# Recognition of a DUF1918 protein by an antibody Fv

The target was a DUF1918 domain-containing protein from Nocardioidaceae.

Target sequence: MDNEPNVILRGGPADGEVRRLPELGEPMPYEDEGGGSITYFDTGETAEQAGVALRVYEPHRRPG

Starting Fv, numbered sequentially along its heavy (H:) and light (L:) chains: VH: QVKLVESGGGVVQPGRSLRLSCEASGFKFRSSAMHWVRQAPGKGLEWVAVILSNGPFPYYADSVKGRFTISRDNSKNTVFMQMDSLRAEDTAVYYCHREKGGLSGYHGYWGQGTLVTVSS VL: DIQMTQSPSTLSASVGDRVTITCRASQSISSYLAWYQQKAGKAPKLLIYKASTLESGVPSRFSGSGSETDFTLTISSLQPDDVATYYCQQYKSAPLTFGQGTKVEIK

Predicted starting complex, target first:
């Protein structure tokens, strides 16, 4: 279903929030209410919220 | 302190409707999935519905699909459940339940419940 | 749908006994299993999530084990405060089904 969520955010100001992104893998920009901006990055992990499988995004790329 | 207070239960005849409310405080409501779980008198727990965090993503048990509608108002920190076409088997205590943690489907906090009785 | 089969239905034991409750899933749920305690007239309380992780504030006599389809809740030394009904719940896939419950009593 195109309107089903596919992403969950871990950490940062949007911790726990879900999204529907058109393409997984691409960084997701986020603007918090204070006007700051942060980017969430695809971790490649899958997690569940209420039994719904979601790709995990985090606010920082992990160093290699 | 996390607090969940359910209301809207009562006694109704089969085929009628009720609207349950759950008022939440003490946490970032917008970032939590919110569930309804029911328990018929003397019986076990039955998951009924969930609405995912920050969005209109509801999911339902088969026993209530098409009759029950879960919704949330993030500005009022409130979860609702509209229950239409009620049946005797819907008689239960209905618990509002916050999913603990942002990345787990496990249940952390529960309200006190509100009793719904469907009888002729 | 994933069915959760819990056993026994009722368990009677003495204070200090080791108590074991089992929960079996009809298909693999990895480790996405929670255990709840419910005392008479009260809402359920989370004891364990991710099959083996103890919730904050829960006594260490409670432990959980298992993965895939077979899971166990253990109370290492039963206390009077542990008289309750215990439920497992899978949260791998909606609908988030519960086991039928196990009532634990002191004899």
């Amino acid at each position: 279903m195109d309107n089903e969520p596919n992403v969950i955010l871990r950490g940062g100001p949007a911790d726990g929030e879900v999204r529907r992104l058109p393409e997984l893998g691409e960084p997701m920009p986020y603007e918090d209410e204070g006007g700051g901006s942060i980017t969430y990055f695809d971790t490649g992990e899958t997690a569940e919220q209420a039994g719904v499988a979601l790709r995990v995004y985090e606010p920082h790329r992990r160093p290699g | 302190q996390v607090k969940l207070v359910e209301s809207g239960g009562g006694v109704v005849q089969p085929g009628r409707s009720l609207r349950l409310s759950c008022e939440a405080s003490g946490f970032k409501f917008r970032s939590s999935a919110m569930h309804w779980v029911r328990q018929a008198p003397g019986k076990g727990l039955e998951w009924v519905a969930v609405i995912l965090s920050n969005g209109p993503f509801p999911y339902y048990a088969d026993s209530v699909k098409g009759r029950f509608t879960i919704s949330r108002d993030n500005s009022k920190n409130t979860v609702f459940m509209q229950m239409d076409s009620l049946r005797a088997e819907d008689t239960a205590v209905y618990y509002c339940h916050r999913e603990k943690g942002g990345l787990s489907g496990y249940h952390g906090y529960w309200g006190q419940g509100t009793l719904v009785t469907v009888s002729s | 749908d994933i069915q959760m089969t819990q056993s026994p239905s009722t368990l009677s034991a003495s204070v200090g006994d080791r108590v074991t409750i089992t929960c079996r899933a009809s298909q693999s749920i990895s480790s996405y299993l929670a255990w709840y305690q419910q005392k008479a007239g009260k809402a359920p309380k989370l004891l364990i999530y991710k099959a083996s992780t103890l919730e904050s504030g829960v006594p260490s006599r409670f432990s959980g084990s298992g993965s895939e389809t077979d899971f166990t809740l253990t109370i290492s030394s039963l206390q009077p405060d542990d008289v309750a009904t215990y439920y497992c719940q899978q949260y791998k896939s909606a609908p988030l089904t519960f086991g039928q419950g196990t009532k634990v009593e002191i004899k």

All structures and binding effects described here were predicted by computation, and none was measured.

## The interface rim and CDR-H3

The first mutant combined H:A33G, H:Y59F and H:S104D, and the modelled interface was essentially unchanged. Without its hydroxyl, H:Phe59 could not hydrogen-bond to Glu4 (target residues carry no prefix), but its ring still lay against Glu4 and Val52. H:Gly33 gave up most of the alanine's contact with Gln49, and H:Asp104 stayed clear of the target. New contacts from H:Phe57 to Arg19 and Arg20 may have offset these losses. The starting design remained the current lead.

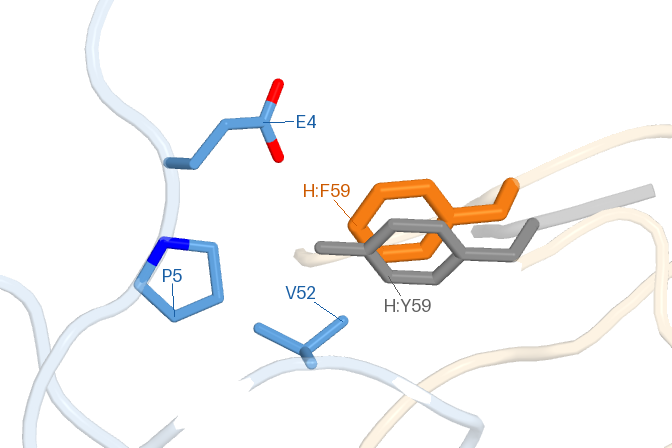
H:Y59F near target Glu4, Pro5 and Val52, with the old side chain in gray, the new one in orange and target residues in blue. Each close-up shows one of several predicted models, with close polar atoms joined by dashes; the text goes by what most predictions agree on, which may be fewer bonds.

With H:N54G, H:K100R and H:G102S, the modelled interface improved. In CDR-H3, H:Ser102 made a hydrogen bond to the Glu48 backbone where glycine had only grazed the target, a plausible source of the gain. H:Gly54 relinquished the asparagine's packing against Glu17, and neither residue at H:100 held a contact. Elsewhere, H:Lys28 gained a salt bridge to Asp15, while L:Lys92 lost one to Glu48. All three substitutions were carried forward.

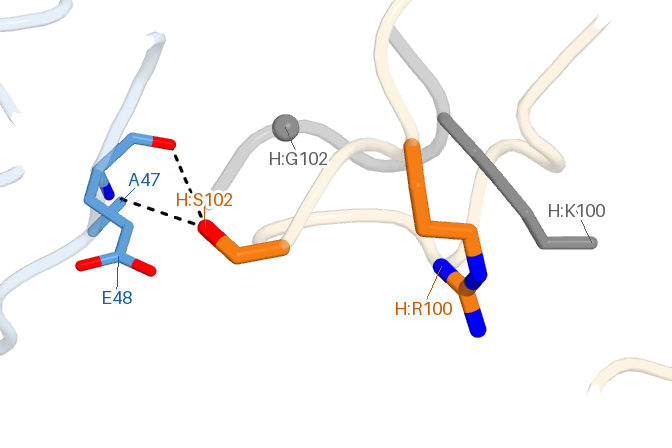
H:G102S and H:K100R with target Ala47 and Glu48, the earlier binder superposed on the new pose.

The single substitution H:H107T was computed to be favorable and joined the lead. Neither histidine nor threonine made a lasting contact with the target, so the contacts did not explain the gain. An indirect effect on the shape of CDR-H3 was one possibility.

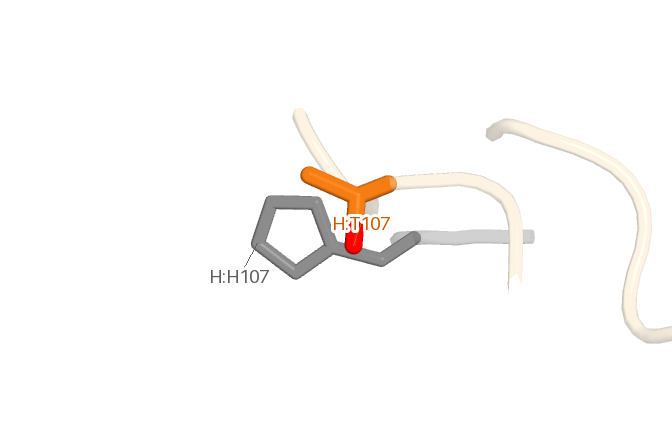
H:H107T, with no target residue near enough to be drawn.

Adding H:S31G, H:L103I, L:K92N and L:S93G improved the modelled interface. H:Leu103 had been resting on Ala47 and Val56, whereas the β-branched isoleucine lay against Ile8 and Arg10, a suitable surface because arginine has a nonpolar stem. H:Gly31 lost the serine's hydrogen bond to Asp15, and both light-chain positions still only skimmed Gly51.

Around these sites, H:Lys28 exchanged its Asp15 salt bridge for a backbone hydrogen bond, H:Ser53 gained a bond to the Val18 backbone, and L:Tyr32 lost its bond to Glu48. No single substitution could be credited, and the whole set entered the current lead.

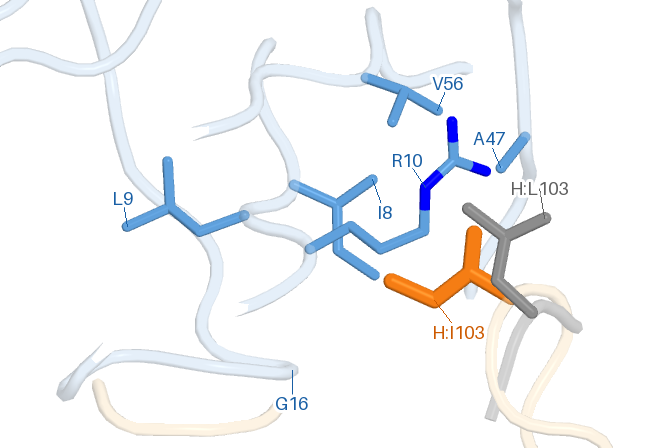
H:L103I among target Ile8, Arg10, Ala47 and Val56, the earlier binder superposed on the new pose.

## CDR-H2 and the target's Gly16–Val18 strand

The pair H:S53V and H:F57Q was computed to be strongly unfavorable and was discarded. The mutant could not be placed reliably on the target, leaving only the lead's contacts to interpret. There, H:Ser53 hydrogen-bonded to Gln49 and to the backbone of Gly16 and Val18, while H:Phe57 covered Asn3, Pro5 and Val18. Valine has no hydroxyl and glutamine no flat aromatic face, so either change could have been responsible.

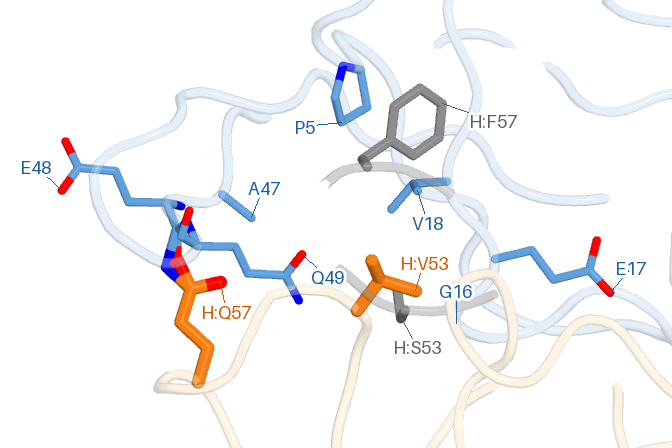
H:S53V and H:F57Q with target Pro5, Gly16, Val18 and Gln49.

The modelled interface deteriorated sharply with H:R30K, H:L52I and H:G54V, which were not kept. H:Lys30 still touched Glu17 but lacked the arginine's salt bridge. H:Ile52 added Ala50 and Val52 to the leucine's contacts with Pro5, Val18 and Gln49, and H:Val54 reached Glu17, which glycine had left alone. More contact evidently did not mean a better fit. The lost ion pair, or strain from β-branched residues in the loop, may have outweighed it.

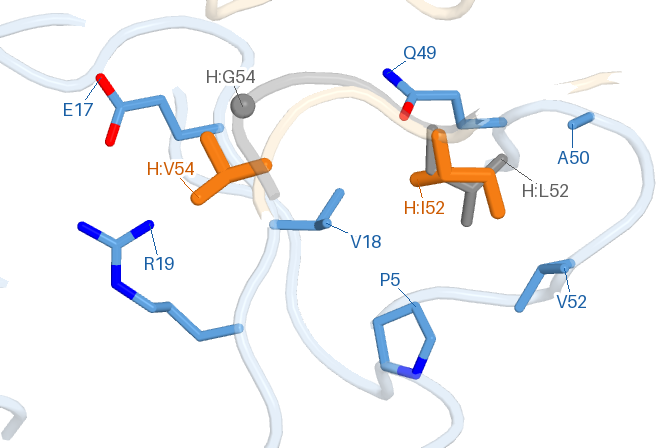
H:L52I and H:G54V near target Pro5, Glu17, Val18, Gln49 and Val52.

Substituting H:L52A, H:S53R, H:G54R and H:F57H together proved highly unfavorable in the computation, and the lead stood. No dependable binding geometry emerged. Alanine and histidine would have thinned the nonpolar cover over Pro5 and Val18, while arginine at H:53 probably could not fit the serine's hydrogen-bonded niche. The adjacent arginine at H:54 added further bulk, but the individual effects could not be separated.

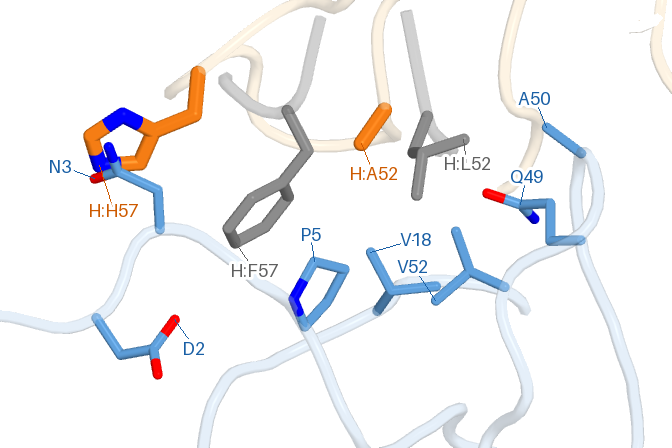
H:F57H and H:L52A near target Asn3, Pro5, Val18 and Gln49, the mutant superposed on the earlier design's pose.

When H:G55V and H:P56G were introduced, the modelled interface improved, and this mutant became the current lead. Neither position engaged the target before or after, but neighboring H:Phe57 traded its contact with Val18 for one with Glu4. Replacing a rigid proline with a flexible glycine, and the preceding glycine with valine, may have let the turn present that ring differently.

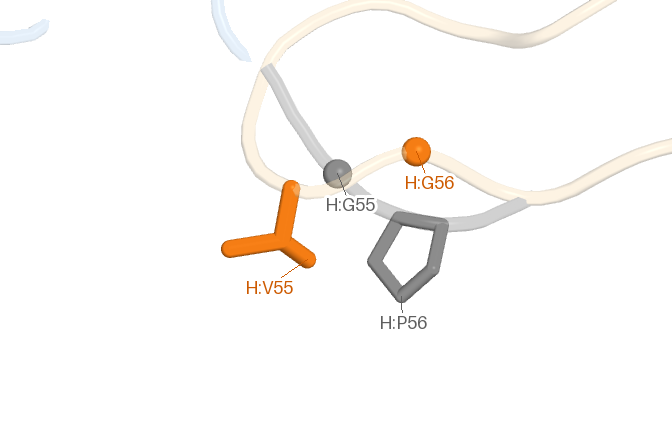
H:G55V and H:P56G, with no target residue within drawing range.

## CDR-H1 and the polar contacts

A mutant carrying H:K28E, H:R30K, H:E99Q and H:S102R was computed to be strongly unfavorable and was set aside. H:Lys28 had hydrogen-bonded to the backbone of Pro13 and Asp15. Glutamate, unable to donate such bonds and carrying the same charge as Asp15, lost contact. H:Gln99 gave up the glutamate's packing on Gln49 and its hydrogen bond to the Ala50 backbone, and H:Arg102 no longer engaged Glu48.

The binder also shifted, and H:Leu52 came away from Pro5 and Val18. H:Lys30 did keep the Glu17 salt bridge here, so lysine was capable of that interaction.

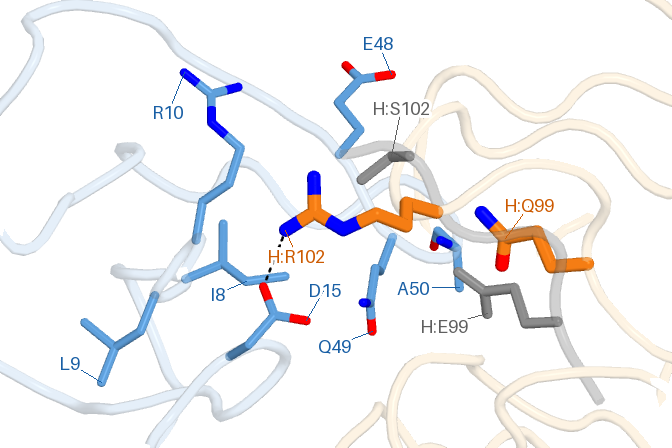
H:S102R and H:E99Q near target Arg10, Glu48, Gln49 and Ala50.

H:G31T with L:Y91V was computed to be about neutral, so the lead did not change. H:Thr31 settled against Asp15 and Gly16, which glycine had only brushed, while L:Val91 lost the tyrosine's contact with Glu48. H:Arg30 took over the backbone bonds to Pro13 and Asp15 from H:Lys28, which formed a salt bridge with Asp15 instead. The two basic residues appeared able to share this loop in more than one way.

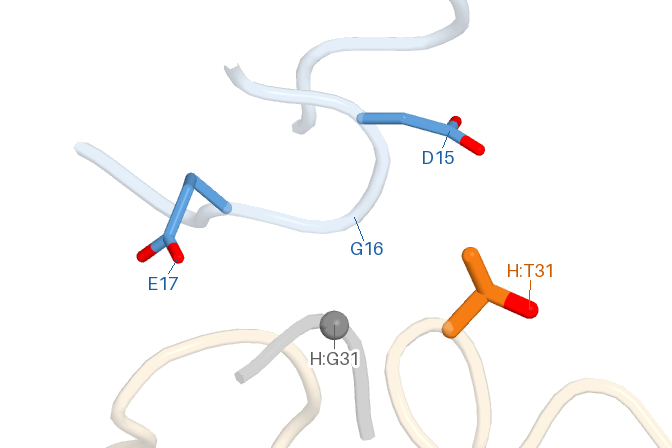
H:G31T beside target Asp15, Gly16 and Glu17.

Under H:K28R, H:A33S and H:S53N, the modelled interface deteriorated severely, and none was retained. The position of the binder became uncertain. Each change looked conservative: arginine kept the charge facing the Pro13–Asp15 loop, serine added only a hydroxyl beside Gln49, and asparagine could still form hydrogen bonds. Asparagine is larger than serine, however, and may not have fitted between Gly16, Val18 and Gln49.

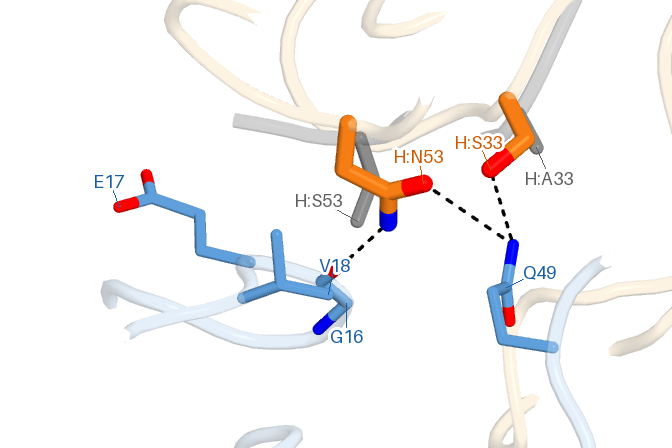
H:S53N and H:A33S with target Gly16, Glu17, Val18 and Gln49.

The combination H:K28N, H:Y59M, H:E99G and L:N92R was also rejected, being computed as very unfavorable. It yielded no trustworthy complex. It had removed the lysine that reached the Pro13–Asp15 backbone, the tyrosine that bonded to Glu4 and the glutamate that lay against Gln49 and Ala50. These combined losses seemed a likelier cause than the change at L:92, which had been marginal to the interface near Gly51.

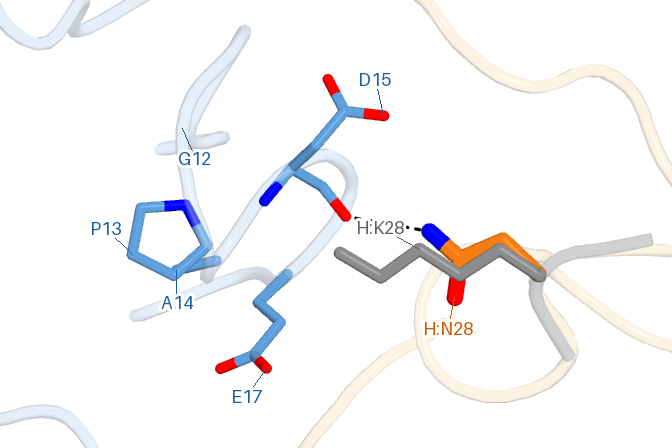
H:K28N beside target Pro13, Ala14, Asp15 and Glu17.

## The surfaces around target Pro5 and Ala50

On its own, H:L52I made the modelled interface deteriorate sharply, and leucine stayed. Isoleucine kept the contacts with Val18 and Gln49 but lost Pro5. H:Phe57 also left Glu4, and H:Glu99 no longer rested against Ala50. Since the two residues are isomers, side-chain shape appeared to matter more here than hydrophobicity. This substitution might also have accounted for much of the decline in the earlier mutant that contained it.

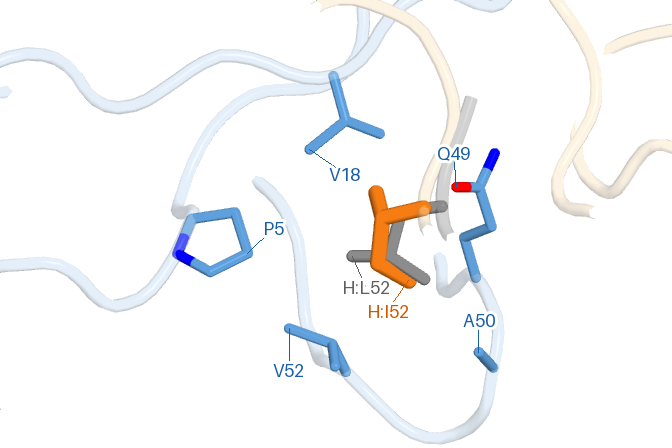
H:L52I among target Pro5, Val18, Gln49, Ala50 and Val52.

H:R30H and H:F57R together were computed to be unfavorable and were not adopted. H:His30 touched Ala14 and replaced the Glu17 salt bridge with a hydrogen bond. H:Arg57 gained a salt bridge to Glu4 and stayed against Pro5, but lost Asn3. H:Lys28 also lost its backbone bonds to Pro13 and Asp15. The new ion pair, probably exposed to solvent, apparently could not repay these losses.

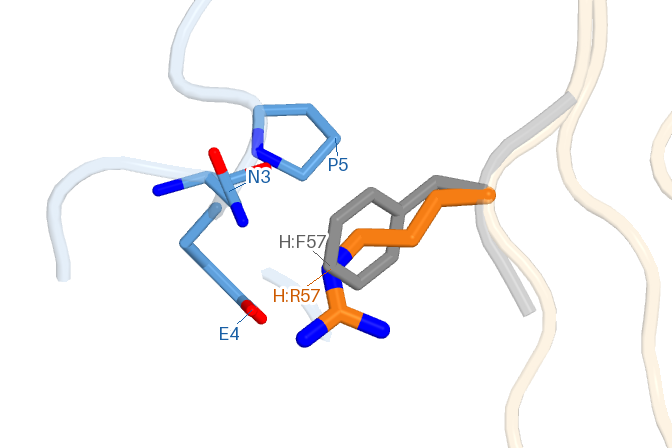
H:F57R next to target Asn3, Glu4 and Pro5.

Pairing H:S53N with L:L96F caused a large deterioration of the modelled interface, leaving the lead in place. No credible pose was found. Phenylalanine may have been too bulky where L:Leu96 met Ala50. Suspicion also fell on the loss of H:Ser53, since every mutant lacking it had fared this way, although it was never replaced alone.

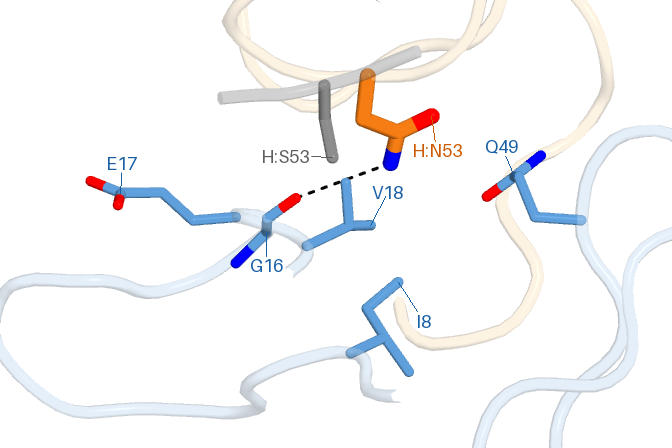
H:S53N with target Ile8, Gly16, Val18 and Gln49.

With H:H35I and L:L96P, the modelled interface deteriorated, and the lead was retained. H:Ile35 lost the histidine's faint contact with Ala50, L:Pro96 scarcely reached that residue, and H:Val50 drew away from it too. New hydrogen bonds from H:Ser102 to Glu48 and between the backbones of L:Ala94 and Gly51 did not compensate. A looser enclosure around the Ala50 methyl group was a plausible cause.

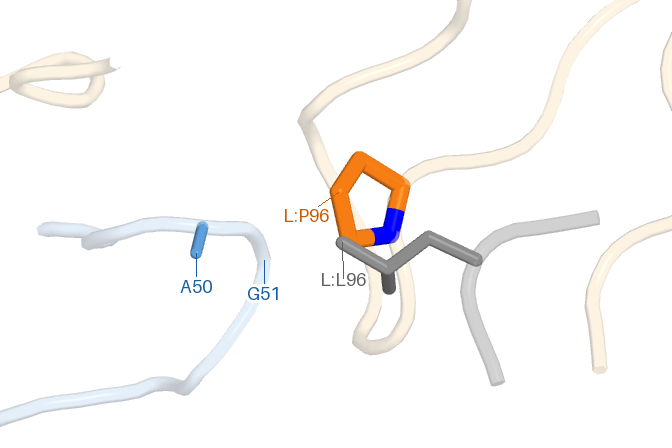
L:L96P beside target Ala50 and Gly51.

## What the target wants from a binder

The best design overall was the lead established by H:G55V and H:P56G. It also carried H:S31G, H:N54G, H:K100R, H:G102S, H:L103I, H:H107T, L:K92N and L:S93G. Its interface was predicted with confidence and computed to be far more favorable than the starting one.

Final Fv: VH: QVKLVESGGGVVQPGRSLRLSCEASGFKFRGSAMHWVRQAPGKGLEWVAVILSGVGFPYYADSVKGRFTISRDNSKNTVFMQMDSLRAEDTAVYYCHRERGSISGYTGYWGQGTLVTVSS VL: DIQMTQSPSTLSASVGDRVTITCRASQSISSYLAWYQQKAGKAPKLLIYKASTLESGVPSRFSGSGSETDFTLTISSLQPDDVATYYCQQYNGAPLTFGQGTKVEIK

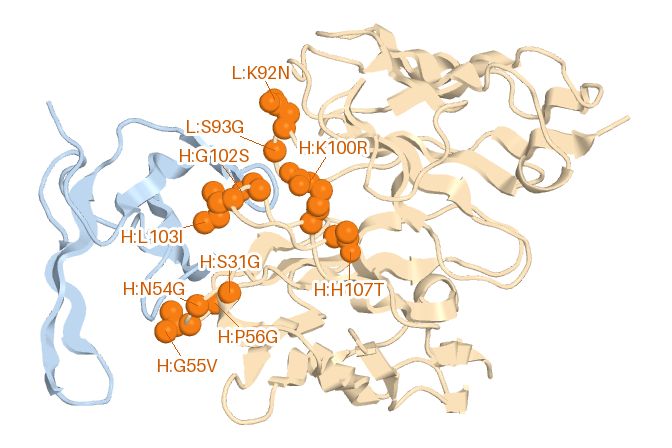
The final complex, with the target in pale blue, the binder in pale orange and side chains that differ from the start as orange spheres.

The predictions favored a small hydroxyl residue, H:Ser53, bonding to Gln49 and the Gly16–Val18 backbone, with leucine specifically at H:52 to cover Pro5, Val18 and Gln49. They favored basic H:Lys28 and H:Arg30 facing the Pro13–Asp15 loop and Glu17, and aromatic H:Phe57 and H:Tyr59 near Glu4, where the tyrosine hydroxyl seemed dispensable. Ala50 was best enclosed by aliphatic H:Val50 and L:Leu96 and held through its backbone by H:Glu99. H:Ser102 supplied a hydrogen bond to the Glu48 backbone, and H:Ile103 a nonpolar contact with Ile8 and Arg10.

The predictions argued against isoleucine at H:52 and, less certainly because those substitutions came in groups, against larger residues at H:53, loss of H:Lys28 or H:Glu99, and ring-shaped replacements for L:Leu96. Extra contacts were no guarantee of a better predicted fit, and some gains came from loop positions that made no steady contact with the target.